# Mutating a nanobody against a Bacillus thioredoxin domain

The target was a thioredoxin domain-containing protein from the Bacillus cereus group: MKVMKFYQTPCTPCNMLVDTMSRLGVTADEEYNVKEEKGMEMAGEFGVVKTPVLILLDDTGAEVQRYQGVGQSKVTEIFTKRGLL

The starting binder was a nanobody (VHH) of 118 residues: QVQLVESGGGLVQPGGSLRLSCVDSRSITGDRLNNWYRQAPGKERELVAALFSDDIAGYADSVKGRFTISRDNAKNTVYLQMRDLKPEDTAVYYCNLILPGQRRGGPWGQGTQVTVSS

The site comprised target helix residues E37, M40, E41 and A43 to F46, loop residues Q8, V34, K35, G47 to K50 and E63, and strand residues R66 and Q68. Initially, the binder's CDR1 met target V49 and K50, its CDR2 lay against Q8, V34, K35, M40, A43 and V49, and its CDR3 ran along G44 to G47 and V49. Numbering is sequential along each chain, not by an antibody scheme.

All structures and binding outcomes were computed, not measured. Each trial mutated the current lead, at first the starting binder, and was compared with it.

1. After S53Y+D54S+Q102K, the binder was predicted to bind more loosely. In CDR2, Y53 kept the backbone pairing with target V49 and leaned on K50, but lost serine's side-chain hydrogen bond to the V49 backbone. S54 gave up the hydrogen bond to target Q8. In CDR3, K102 still paired with target G47, while R104 lost its backbone bond to E45. The missing hydrogen bonds plausibly outweighed the new packing.

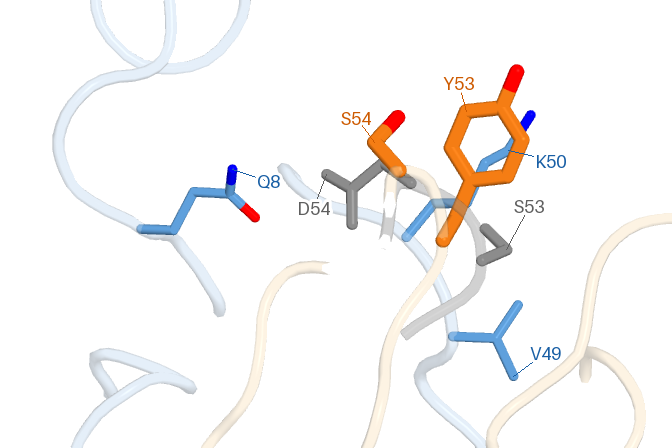
S53Y+D54S near target Q8, V49 and K50, with old side chains in gray, new ones in orange and target residues in blue. The close-ups each come from a single predicted structure, whose polar contacts are dashed; the text follows the consensus of the predictions, so the two can differ.

2. The S53Y+I98M variant was expected to show weaker binding than the current lead. Y53 again traded a hydrogen bond for contact with target K50. In CDR3, branched I98 had rested on target G44 and G47, whereas methionine reached only G44. Binder R104 again let go of target E45.

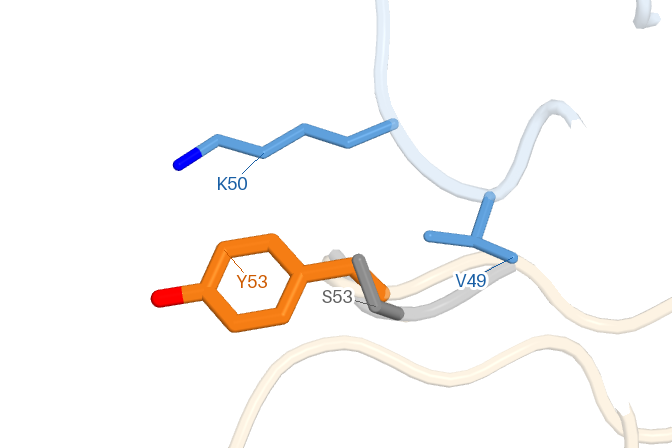
S53Y beside target V49 and K50.

3. Predicted affinity for the L33W+F52M variant fell sharply. L33 in CDR1 had rested on target V49, and F52 in CDR2 on V34, A43 and V49. The variant could not be placed reliably on the target, so its contacts were unknown. Tryptophan may have crowded this hydrophobic patch, or flexible methionine may have replaced the ring poorly.

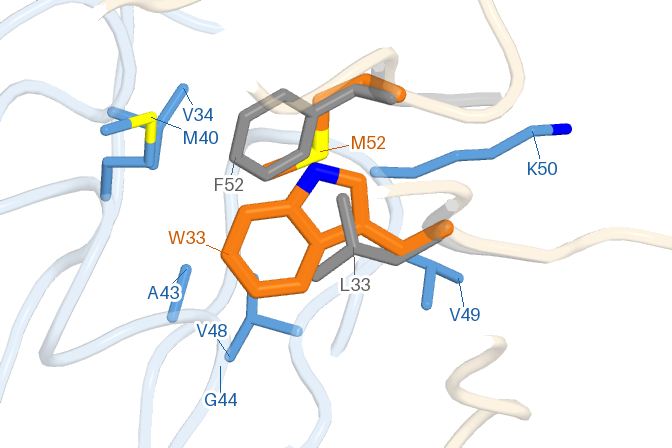
L33W+F52M among target V34, M40, A43 and V49.

4. The D31E+R32Y+I56T variant gained predicted affinity and became the current lead. In CDR1, the longer E31 kept the salt bridge to target K50 and added a hydrogen bond to Q68. Y32, like arginine, only grazed target V49. In CDR2, T56 preserved isoleucine's packing against target Q8 and K35, and its hydroxyl allowed a hydrogen bond to Q8. Binder R103 also bonded to the target E45 backbone. The added polar contacts probably helped, though no mutation could be credited individually.

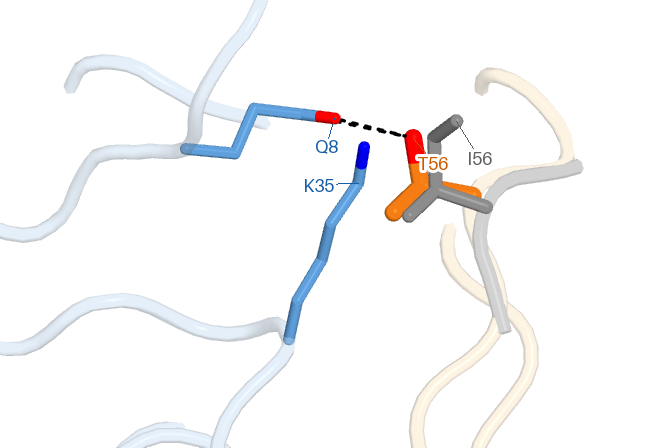
I56T beside target Q8 and K35.

5. With Y32W+L99E+G101R, the modelled binder held on more loosely. W32 and E99 stayed marginal, like their predecessors. In CDR3, R101 kept the backbone bond to target G47 and formed a salt bridge with E63, but pressed against the like-charged R66. Binder E31 lost its bonds to target K50 and Q68, and R103 its bond to E45. The new salt bridge apparently did not cover these costs.

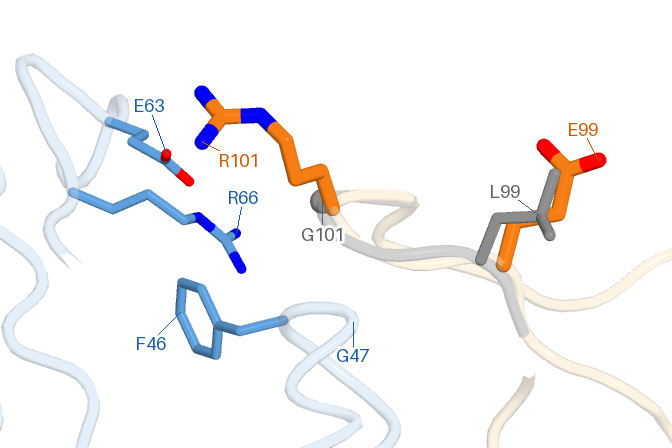
L99E+G101R with target G47, E63 and R66.

6. The G58N variant was predicted to bind more weakly than the current lead. G58 in CDR2 had only brushed target V34, K35 and M40. Asparagine hydrogen-bonded to the V34 and K35 backbone and packed against K35 and M40, yet binder T56 lost its packing on target Q8. Despite its added contacts, the amide may have been too bulky or polar here.

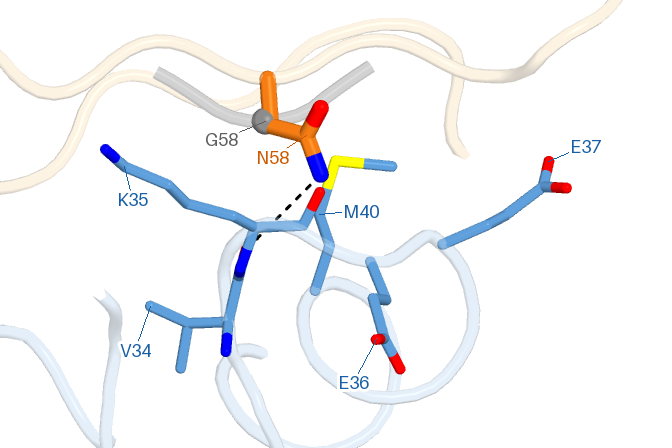
G58N near target V34, K35 and M40.

7. Predicted affinity for Y32W+D54P+T56S dropped steeply. W32 remained peripheral. P54 could not hydrogen-bond to target Q8, and S56 kept its own bond to Q8 but, lacking threonine's methyl, no longer packed on Q8 or K35. Binder S53 lost its side-chain bond to target V49, and E31 its bond to Q68. Much of CDR2's hold seemed to loosen together.

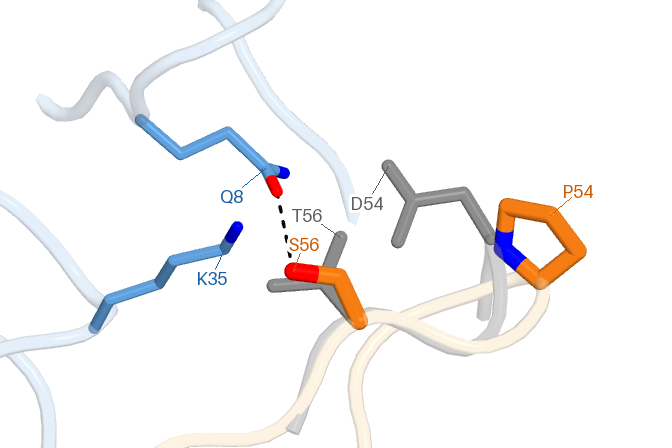
D54P+T56S beside target Q8 and K35.

8. The L33V+D54S+Q102T variant lost affinity in the prediction. V33 still rested on target V49, and T102 still paired with the G47 backbone. The clearest change was that S54 merely skimmed target Q8, making the loss of aspartate's hydrogen bond a plausible cause.

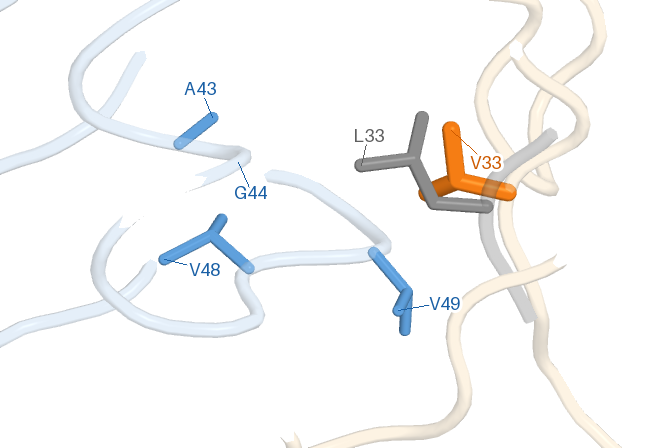
L33V near target A43, G44, V48 and V49.

9. After N34R+R104G, the binder was expected to bind tighter, and this variant became the current lead. Binder position 34 in CDR1 made no lasting target contact either way. R104 had paired with the backbone of target E45, whereas G104 paired with both G44 and E45. Glycine's flexibility may have let CDR3 settle against the helix end, although an indirect effect of R34 remained possible. Binder E31 lost its bond to target Q68.

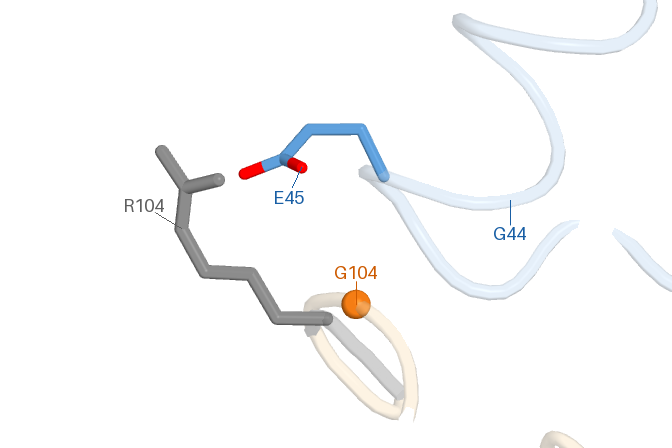
R104G beside target G44 and E45.

10. The Y32R+G101A+R103D variant was expected to show weaker binding than the current lead. R32 stayed marginal, and A101 kept the backbone bond to target G47. R103 had lain on target F46 and bonded to the E45 backbone. The short, acidic D103 did neither, and binder G104 also lost E45. A carboxylate was probably ill suited to this acidic neighborhood.

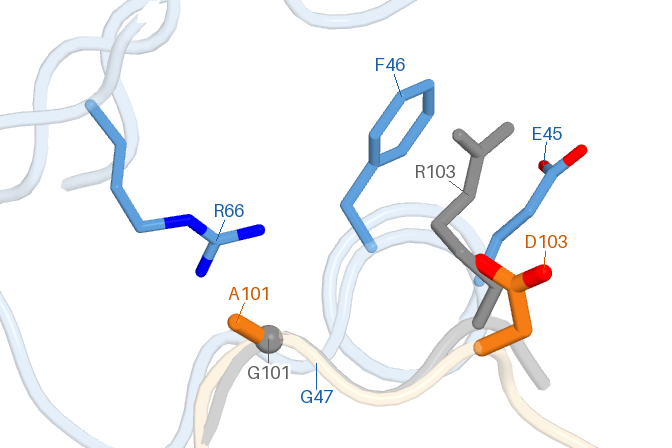
G101A+R103D near target E45, F46, G47 and R66.

11. Computed affinity for T56S+G101D went far down. S56 again lost the packing on target Q8 and K35. D101 kept its bond to target G47 and touched R66, but formed no salt bridge. Binder R103 lost its bond to target E45, and G104 its bond to G44, suggesting that CDR3 had shifted.

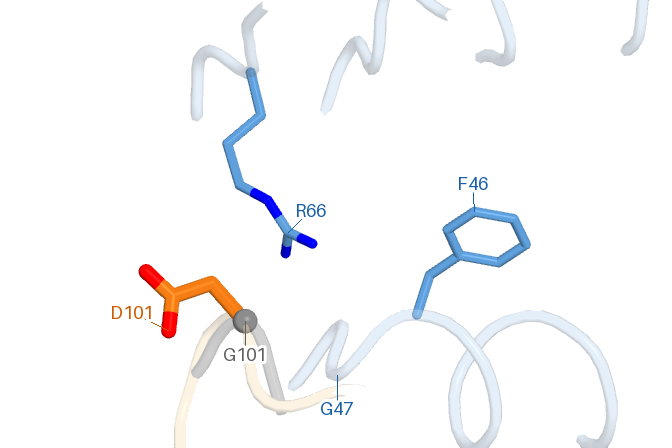
G101D near target F46, G47 and R66.

12. The E31Q+G104S variant lost predicted affinity. Neutral Q31 could not sustain the salt bridge to target K50 and only grazed it. S104 lost the backbone bonds to target G44 and E45, and binder R103 lost its bond to E45. Either mutation could have explained the decline.

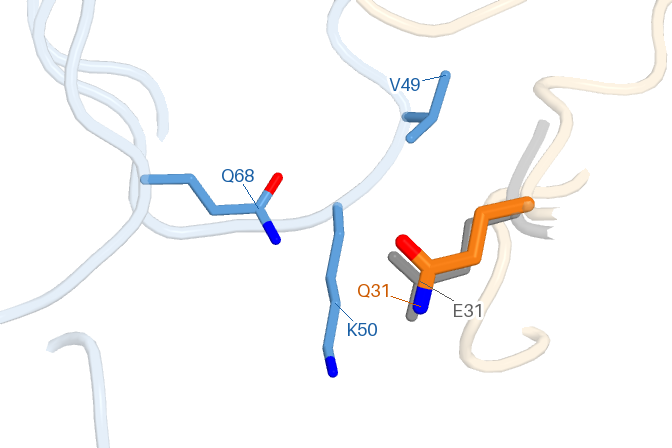
E31Q near target V49, K50 and Q68.

13. After G58A, the binder was predicted to bind tighter, and this variant became the current lead. Where glycine had hardly reached the target, alanine's methyl packed against K35 and M40. Together with G58N, this single mutation suggested a small pocket with room for a methyl but little tolerance for an amide.

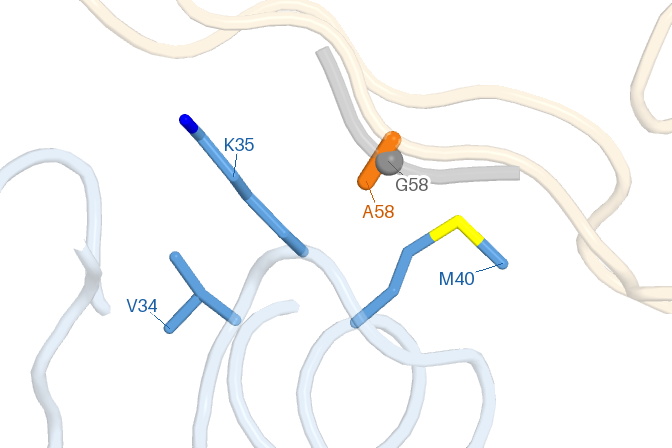
G58A near target V34, K35 and M40.

14. The Y32N+T56L+Q102L variant was expected to bind much more weakly than the current lead. N32 remained peripheral. L56 packed on target Q8 and K35 but could not hydrogen-bond to Q8. L102 lost the backbone pairing with target G47, and binder G104 that with G44. Renewed contacts from binder E31 to target Q68 and from I98 to G44 apparently fell well short of compensating.

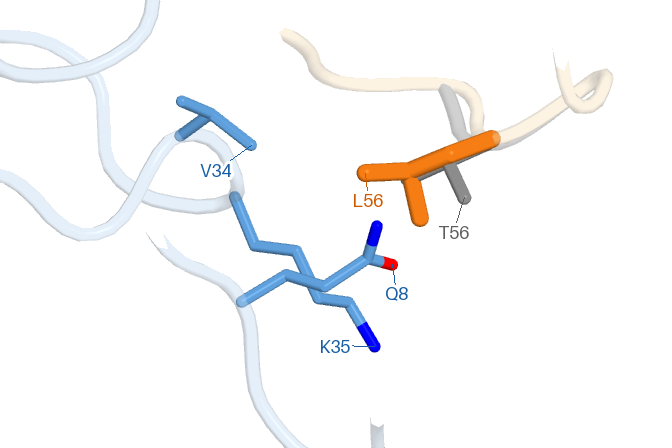
T56L near target Q8, V34 and K35.

15. Predicted affinity for S53Q+D54S+G104T fell sharply. Q53, like tyrosine earlier, reached target K50 but lost the side-chain bond to the V49 backbone. S54 again failed to bond to target Q8. T104 rested on target E45 in place of glycine's backbone bonds. Binder I98 touched target G44, but hydrogen bonds had been lost in both CDR2 and CDR3.

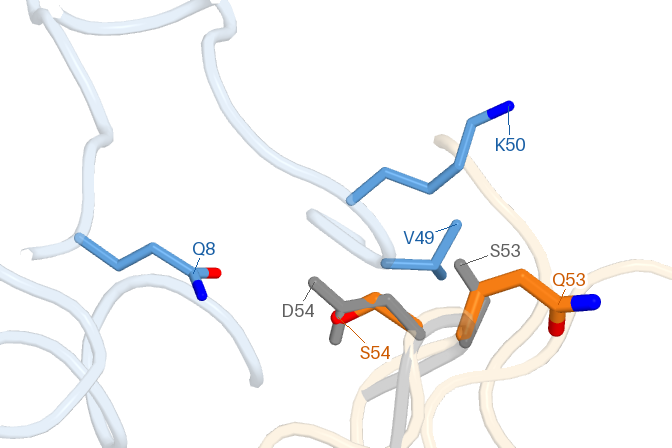
S53Q+D54S near target Q8, V49 and K50.

16. The T56I+A58G variant lost affinity in the model. Both mutations restored starting residues: I56 kept its packing but lost the hydrogen bond to target Q8, and G58 withdrew from K35 and M40. Since trial 13 had already favored alanine, this result could not establish threonine's separate worth.

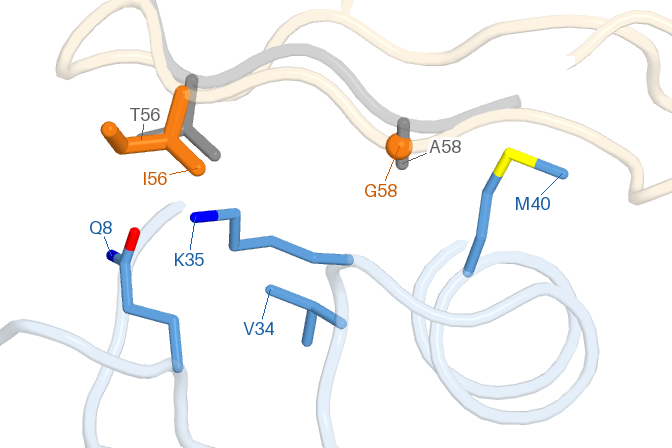
T56I+A58G near target Q8, V34, K35 and M40.

17. After Q102V+R103K, the binder was predicted to bind more loosely. V102, like leucine, lost the backbone bond to target G47. In the current lead, R103 lay on target F46 and formed a salt bridge with E63, despite nearby R66. K103 packed on target E45 and F46 without that bridge, and binder I98 touched G44. The lost polar contacts probably mattered more than the added packing.

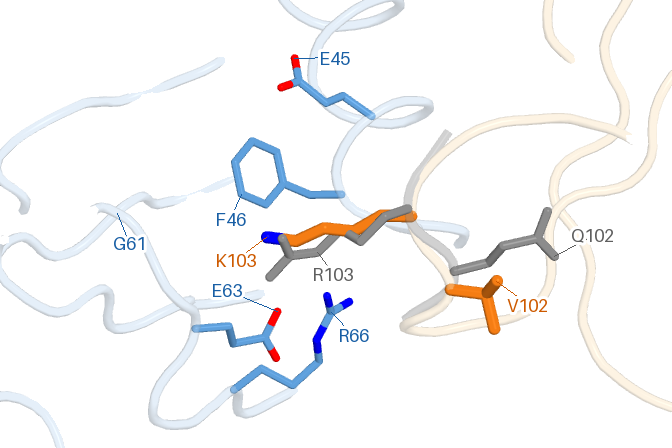
Q102V+R103K near target E45, F46, E63 and R66.

The best design came from trial 13 and carried D31E+R32Y+N34R+I56T+G58A+R104G. It had a confidently modelled interface and was predicted to bind far better than the starting binder: QVQLVESGGGLVQPGGSLRLSCVDSRSITGEYLRNWYRQAPGKERELVAALFSDDTAAYADSVKGRFTISRDNAKNTVYLQMRDLKPEDTAVYYCNLILPGQRGGGPWGQGTQVTVSS

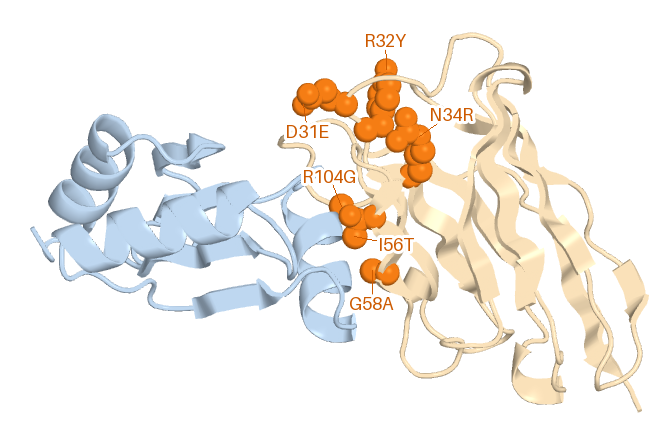
The final complex, with the target in pale blue, the binder in pale orange and side chains differing from the start as orange spheres.

For this target, the predictions favored a hydrophobic center surrounded by well-placed hydrogen bonds. Binder L33, F52 and P100 covered target V49, while L47, A50 and A58 covered M40. CDR1 did best with an acidic residue at 31 facing target K50. CDR2 did best with serine at 53 for the target V49 backbone, aspartate at 54 for Q8, threonine at 56 to both bond and pack, and alanine at 58. CDR3 followed the target backbone from G44 to G47, preferably with glycines at 101 and 104, glutamine at 102, and arginine at 103 reaching F46 and E63.

The predictions disfavored larger residues at binder positions 53, 101 and 104, asparagine at 58, aliphatic residues at 102, replacing L33 and F52 together, and trading hydrogen bonds for loose packing. Only position 58 was tested alone, so the other preferences remained inferences from combined mutations.